# Changing a nanobody against DnaJ, one residue at a time

The target is the molecular chaperone DnaJ from Sulfurospirillum, possibly a single domain of it.

Target sequence: MTYNEFEKAVEVMQLCTKVTQENLKARYKELSKLYHPDMPTGDAKKFDELAHAYRLLKTYMQEYKFSFTKEEFSEQHPTILNMEDWLSGRG

Starting nanobody: QVQLVETGGGLVQAGGSLRLSCATSGFTFDLLYMGWYRQAPGKERELVASIWDDDDTNYADSVKGRFTISRDNAKNTISLEMNSLKPDDTAVYYCNIRSYDYPGESNWGQGTQVTVSS

Predicted starting complex, target first:
């Protein structure tokens, strides 16, 4: 997957914020209800583009390599690590 | 491999009822959207009813108020309750699933024949 393909998928999915896999699926379903070929407003080309983008981003997230560092954990859990740092720093 | 098995068809008098069932198996993806379709002799296959995993439904105008689609996610089944059947409902009925893994592809079963006599 190239960066251009990745960037296009993000655009097609209209992702503006950090998302979980559950958030990505919900966005896909929301957009799919507009474009699904069985719907009166359906558009098979846009539906195919959407499904392709979803597959790329889902795979990207599923194959993401976590480093398991304190820094990465802190980015994902700022409240928990801030509390942990506060507690451990009290000495 | 994905498998779809339709059951519940048969011969029924006009005004009667049937309940179709579709068993699904062999998939490795979420079943977000499932539908019932029908094809009468000499006609194109058409959507009858569809249902999303949040129970959002859609019906063809010709069946609204008479047919009810439902799904049982625990059993991976989808059903079509058909009431007030008319001769025009005579067709082979198919279920189908769609997913993010098969955007332009559809898996069709063998279908189940529904025949409504006047």
């Amino acid at each position: 997957m190239t960066y251009n393909e990745f960037e296009k998928a993000v655009e097609v999915m209209q992702l503006c914020t950090k998302v979980t896999q559950e958030n990505l699926k919900a966005r896909y379903k929301e957009l799919s209800k507009l474009y699904h070929p069985d719907m009166p407003t359906g558009d098979a080309k846009k539906f195919d583009e959407l499904a392709h983008a979803y597959r790329l981003l889902k795979t990207y997230m599923q194959e993401y390599k976590f480093s398991f560092t304190k820094e990465e954990f802190s980015e994902q859990h700022p409240t928990i690590l801030n509390m942990e740092d506060w507690l451990s720093g009290r000495g | 491999q994905v498998q779809l098995v339709e059951t519940g068809g048969g011969l029924v008098q006009a005004g009667g009822s049937l309940r179709l069932s579709c068993a699904t198996s062999g998939f490795t993806f979420d079943l977000l959207y499932m539908g019932w379709y029908r094809q009468a002799p000499g006609k194109e296959r058409e959507l009858v009813a569809s249902i999303w995993d949040d129970d959002d439904t859609n019906y063809a105008d010709s069946v609204k108020g008479r047919f009810t689609i439902s799904r049982d996610n625990a059993k991976n089944t989808i059903s079509l309750e058909m009431n007030s059947l008319k001769p025009d409902d005579t067709a082979v009925y198919y279920c189908n699933i769609r997913s993010y893994d098969y955007p332009g592809e559809s898996n069709w079963g063998q279908g189940t024949q529904v025949t409504v006599s006047s």

Residues are numbered sequentially along each chain, without an antibody numbering scheme. Every structure and binding effect here is computed, not measured.

The nanobody starts out against a lysine-rich helix and the loop after it. In CDR1, D30 forms a salt bridge with target K25, and L32 rests on target K25 and Y28. In CDR2, W52 lies across target K29, S32, K33 and H36, while D53, D54 and D56 pair with the lysines there. Binder Y33 and framework Y37 hydrogen-bond to D38 in the target's loop. CDR3 reaches target Y28, A51 and R55.

Each mutant carries one change and is compared with the template, meaning the best design so far.

## 1. Y33H

Binder Y33 touches target H36, D38 and M39 and hydrogen-bonds to D38. Can histidine's smaller ring do that job?

Prediction: The mutant is disfavored by the calculation. It has no reliable placement on the target. Histidine may be too short to reach D38 as tyrosine's hydroxyl does.

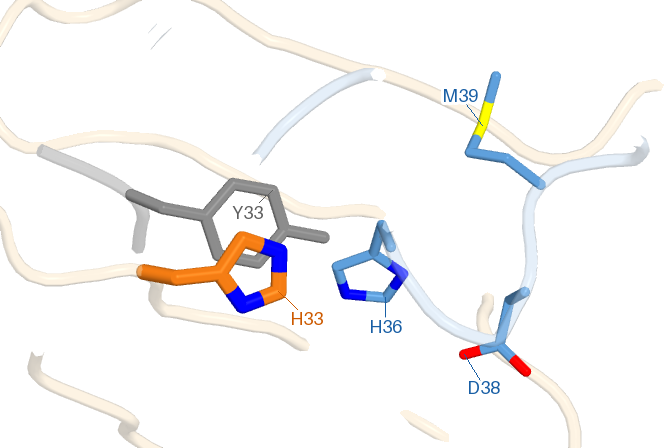
Y33H beside target H36, D38 and M39, with the old side chain gray, the new one orange and target residues blue. The close-ups each come from a single predicted structure, whose polar contacts are dashed; the text counts only contacts that most of the models share.

## 2. Y33D

What if the same tyrosine, with its bond to target D38, becomes aspartate?

Prediction: This one comes out behind, again with an uncertain binding position. Aspartate gives up the ring and the hydrogen-bond donor, and its charge probably repels D38.

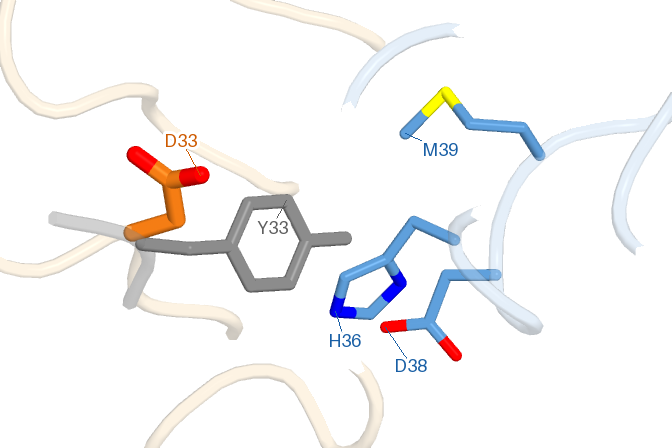
Y33D laid onto the template's pose, with target H36, D38 and M39.

## 3. F29L

Binder F29, in CDR1, makes no consistent contact with the target. What does leucine do here?

Prediction: The mutant is predicted to bind far better and becomes the template. L29 makes no lasting contact either. However, binder Y100 gains a backbone hydrogen bond to target K58 and P103 meets target Y54, while Y33 lets go of target M39. The effect looks indirect, perhaps a resettling of the loops.

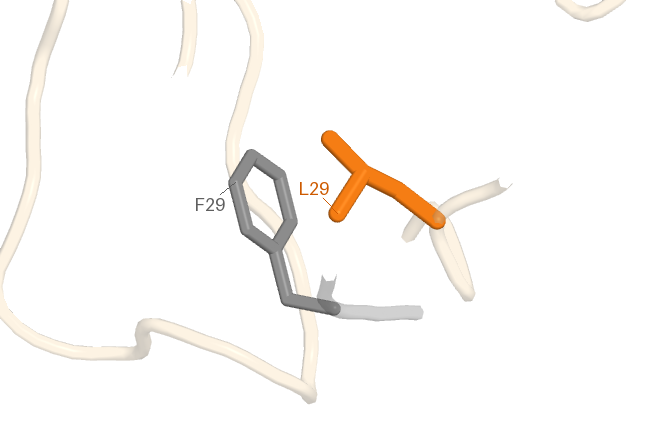
F29L, with no target residue close enough to be drawn.

## 4. D101A

In the template, D101 of CDR3 hydrogen-bonds to target K58 through the backbone. What happens if its side chain is trimmed to alanine?

Prediction: The change is predicted to destabilize the complex greatly. The nanobody shifts, and A101 only grazes target R55. Binder Y100 loses target K25 and K58, and R98 loses target F47. The acid may have helped hold CDR3 near the positive K58 and R55.

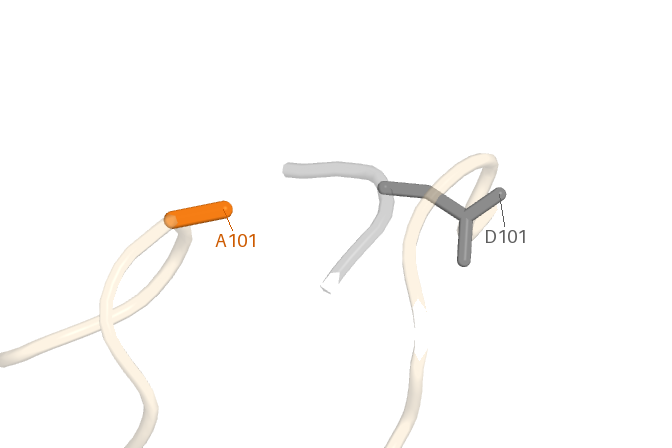
D101A, with the old binder laid onto the new pose and no target residue close enough to be drawn.

## 5. L32W

Binder L32 now sits against target Y28 and K29. How does tryptophan fare in that space?

Prediction: It comes out far behind, and no dependable binding mode emerges. The double ring is probably too bulky to fit against the helix.

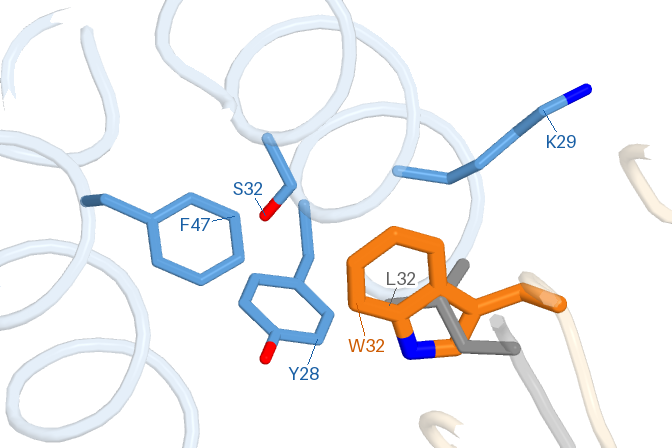
L32W with target Y28, K29, S32 and F47.

## 6. D53S

Binder D53 forms a salt bridge with target K29. What comes of a small, neutral serine?

Prediction: The mutant is favored by the calculation and is carried forward. S53 only brushes K29, but binder D56 settles against target K33, N58 touches target M39, and P103 gains a backbone hydrogen bond to target R55. With binder D54 also placed to pair with K29, the neighboring acid may have been redundant.

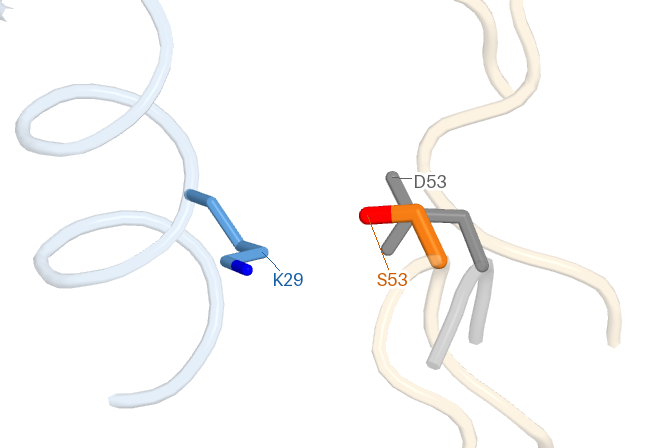
D53S with target K29.

## 7. D56E

Binder D56 lies against target K33 in a salt bridge. Does glutamate's extra length matter?

Prediction: The two come out about level, so D56 stays. E56 makes the same contacts, suggesting that the flexible lysine accommodates either acid.

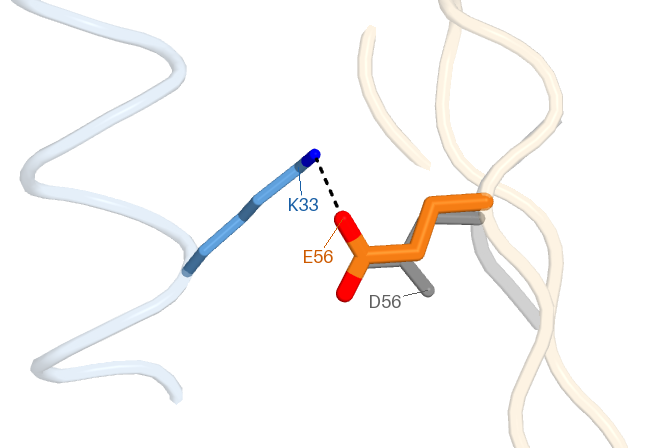
D56E with target K33.

## 8. R98E

R98, in CDR3, leans on target F47. What follows if glutamate reverses its charge?

Prediction: The change is predicted to stabilize the complex and joins the template. E98 touches both H36 and F47 of the target. Binder Y33 recovers its hydrogen bond to target D38 and framework L47 meets D38 again, though D56 sits less closely against target K33. An acid plausibly suits this lysine-rich face, and H36, better than arginine does.

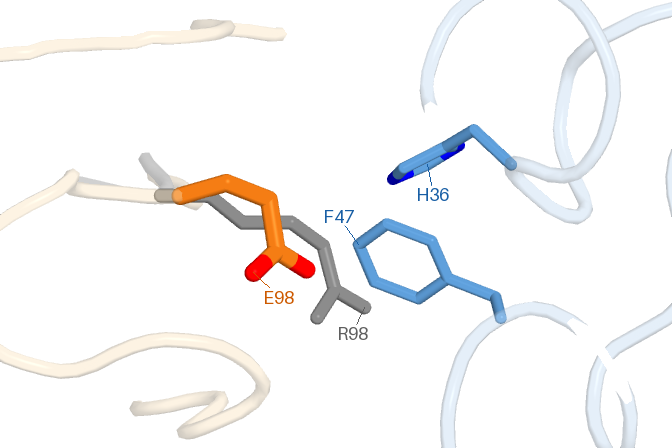
R98E with target H36 and F47.

## 9. L32Y

Back to binder L32, against target Y28 and K29. How does tyrosine, with one ring and a hydroxyl, compare?

Prediction: The mutant is predicted to bind far worse. Y32 touches and hydrogen-bonds to target Y28, and binder W52 and S53 pick up target K29, but P103 loses target A51. As with tryptophan, bulk is the likely problem, and new hydrogen bonds do not make up for it.

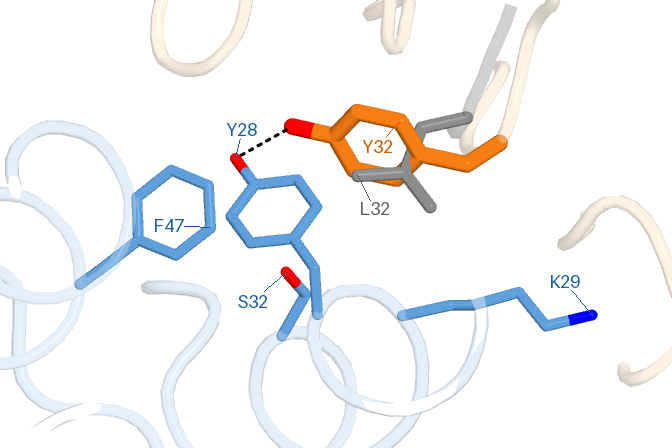
L32Y with target Y28, K29, S32 and F47.

## 10. Y100P

Binder Y100 spans target K25, Y28 and Y54, with a backbone hydrogen bond to target K58. What does a rigid proline do to this loop?

Prediction: The calculation strongly disfavors it. P100 touches target K25, Y28 and K29, but not Y54, and both CDR3 backbone bonds to K58 disappear. CDR1 contacts rearrange, and binder D54 loses its salt bridge to K29. Proline probably reshapes the loop as well as removing the aromatic surface.

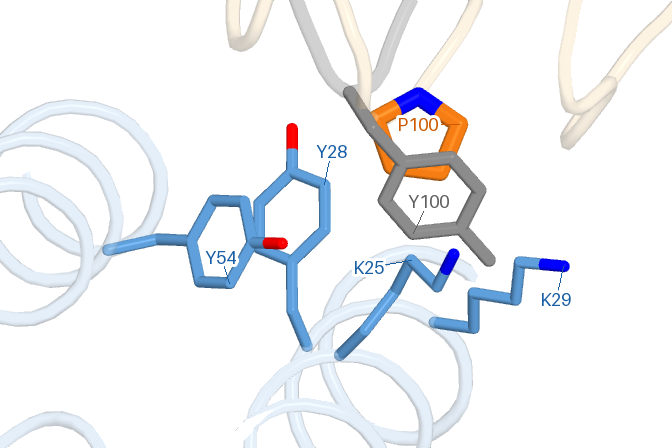
Y100P with target K25, Y28, K29 and Y54.

## 11. D54F

Binder D54 forms salt bridges with target K29 and K33. Can a hydrophobic phenylalanine take its place?

Prediction: The mutant falls far behind in the prediction. F54 finds no stable partner, and binder Y33 and L47 lose target D38. A charge between these lysines seems to anchor CDR2 in a way the ring cannot.

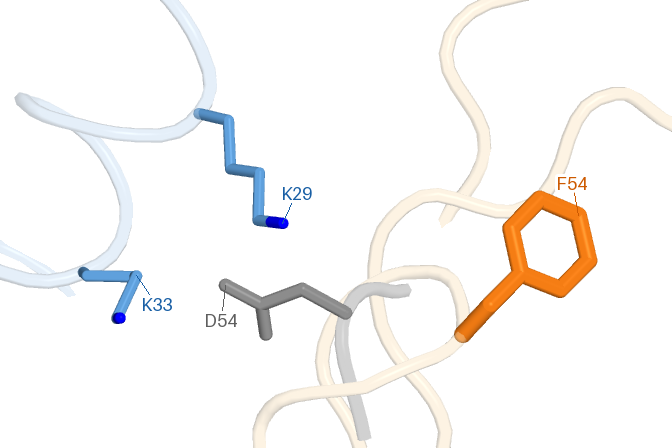
D54F with target K29 and K33.

## 12. Y100E

Binder Y100 has target K25 beside it, along with Y28 and Y54. How does a negatively charged glutamate do here?

Prediction: It is predicted to destabilize the complex greatly. E100 keeps K25, Y28 and the backbone bond to target K58, but misses Y54 and forms no salt bridge. Binder D54 loses its bridge to target K29, and P103 leaves Y28. The patch appears to prefer a broad nonpolar surface to a charge.

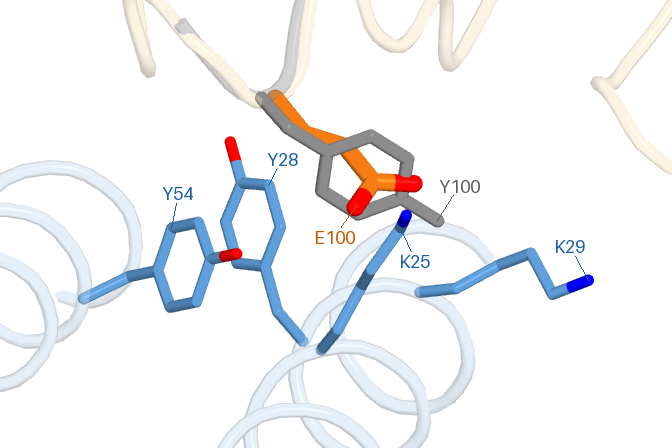
Y100E with target K25, Y28, K29 and Y54.

## 13. Y100N

Could a neutral, polar asparagine replace binder Y100 against target K25, Y28 and Y54?

Prediction: This mutant is also predicted to bind far worse. N100 retains K25 and the backbone bond to target K58 but reaches neither target tyrosine. Nothing else is lost, which points to those ring contacts as the cost.

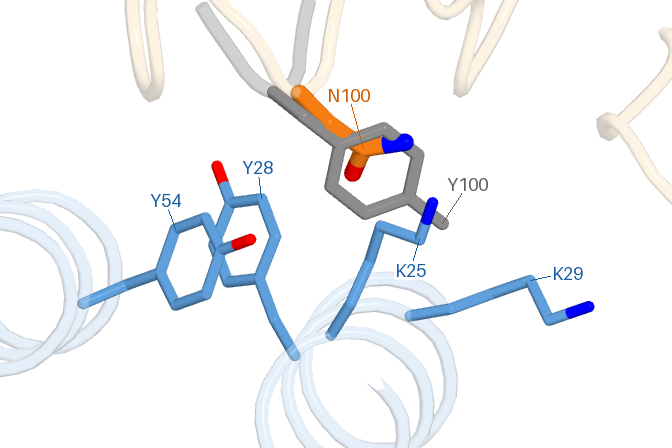
Y100N with target K25, Y28, K29 and Y54.

## 14. G104M

G104, in CDR3, just skims target Y28, F47 and A51. What does a methionine side chain bring?

Prediction: The change is disfavored by the calculation. M104 makes no regular contact. Binder D101 gains a salt bridge with target K58, but the backbone bonds to K58 go, and P103 leaves target Y28. Glycine may permit a loop shape that methionine disturbs.

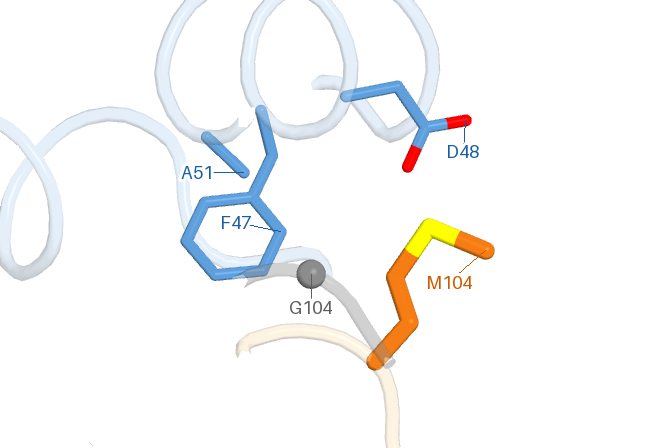
G104M with target F47, D48 and A51.

## 15. N58L

Binder N58 is now only in faint contact with target M39. Does a hydrophobic leucine make a difference?

Prediction: Predicted binding is essentially unchanged, and N58 stays. L58 merely grazes target D38 and M39, so the position probably lies too far out to matter much.

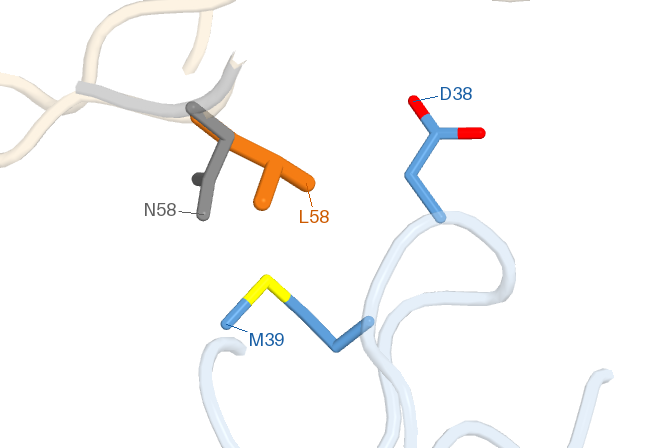
N58L with target D38 and M39.

## 16. D101E

Binder D101 has its backbone bond to target K58. What if it is lengthened to glutamate?

Prediction: The result is roughly a tie, and the template keeps D101. E101 loses the bond and only brushes K58. Set beside the alanine mutant, this suggests that the negative charge matters more than that particular bond.

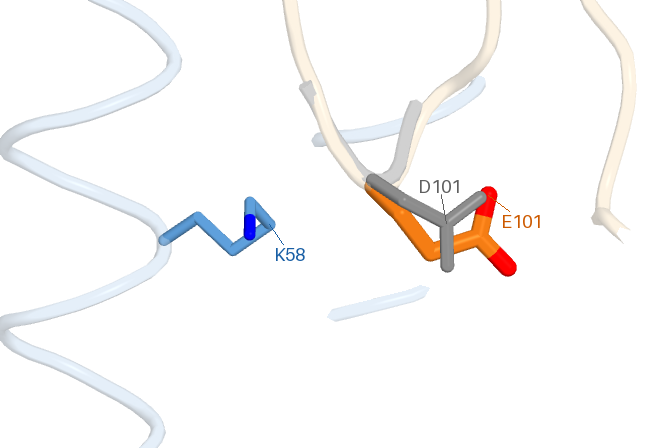
D101E with target K58.

## 17. D56R

Binder D56 pairs with target K33. What does reversing its charge with arginine do?

Prediction: The mutant comes out far behind and cannot be placed on the target with confidence. Arginine probably turns an attraction to K33 into a repulsion, whereas glutamate preserved it.

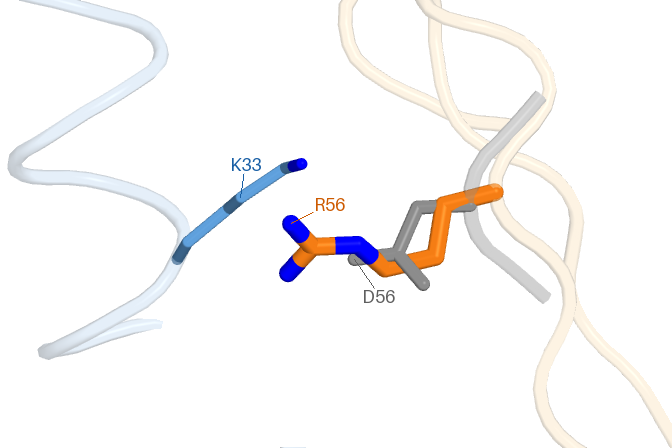
D56R laid onto the template's pose, with target K33.

## 18. Y100M

Can a long, nonpolar methionine stand in for binder Y100 against target K25, Y28 and Y54?

Prediction: It is predicted to bind worse, though by less than the proline, glutamate or asparagine mutants. M100 keeps those contacts and the backbone bond to target K58, and adds target K29. Binder L32 gains target S32, but D54 loses its bridge to K29 and P103 leaves Y28. Methionine seems to replace the ring's surface only in part.

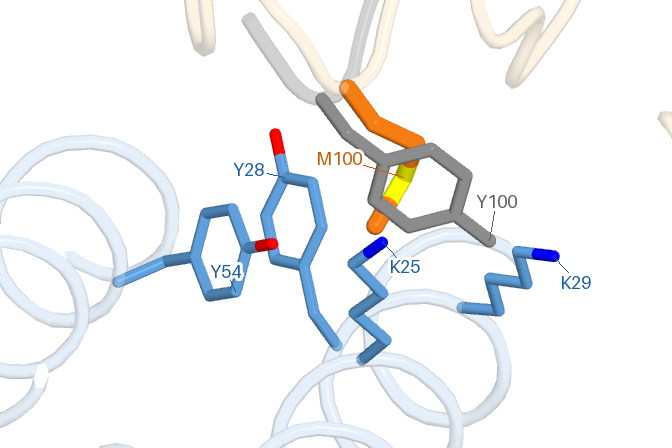
Y100M with target K25, Y28, K29 and Y54.

## 19. E98K

Binder E98 touches target H36 and F47. How does a positive lysine compare?

Prediction: The calculation disfavors it. K98 keeps F47 but loses H36, and binder Y33 and L47 come away from target D38. This largely mirrors R98E, supporting the idea that an acid suits this spot better than a base.

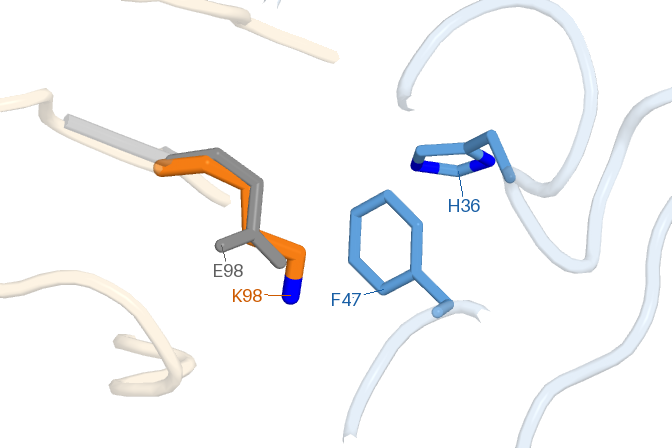
E98K with target H36 and F47.

## What this target wants from a binder

The best design carries F29L, D53S and R98E. It is predicted to bind far better than the starting nanobody, with a confidently modelled interface.

Final nanobody: QVQLVETGGGLVQAGGSLRLSCATSGFTLDLLYMGWYRQAPGKERELVASIWSDDDTNYADSVKGRFTISRDNAKNTISLEMNSLKPDDTAVYYCNIESYDYPGESNWGQGTQVTVSS

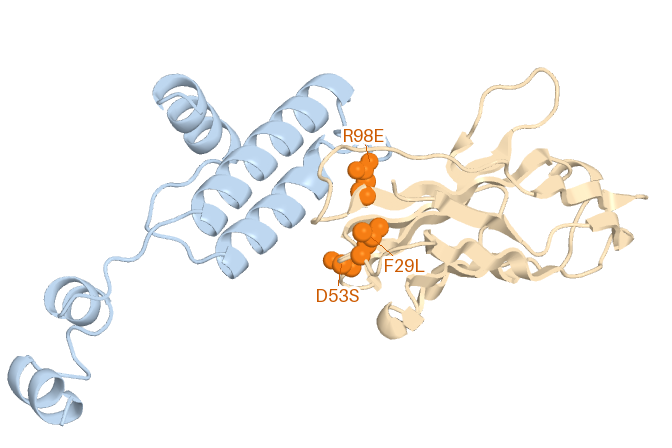
The whole final complex, with the target pale blue, the binder pale orange and the side chains that differ from the start as orange spheres.

The predictions favor well-placed acids against this positive face. Binder D54 pairs with target K29 and K33, either acid works at binder positions 56 and 101, and glutamate beats arginine and lysine at 98. More acid is not always favored: serine comes out ahead at 53, and acids fall behind at 33 and 100.

Those two positions do best with tyrosine. Binder Y33 hydrogen-bonds to target D38, while Y100 covers target K25, Y28 and Y54. Leucine is favored at binder position 32 and, away from the interface, at 29, while 58 accepts asparagine or leucine. Binder D30, Y37, L47, W52 and P103 also make contacts but were never varied.

The predictions argue against large rings at binder positions 32 and 54, positive charge at 56 and 98, alanine at 101, proline or smaller polar residues at 100, and replacing G104 with a long side chain such as methionine.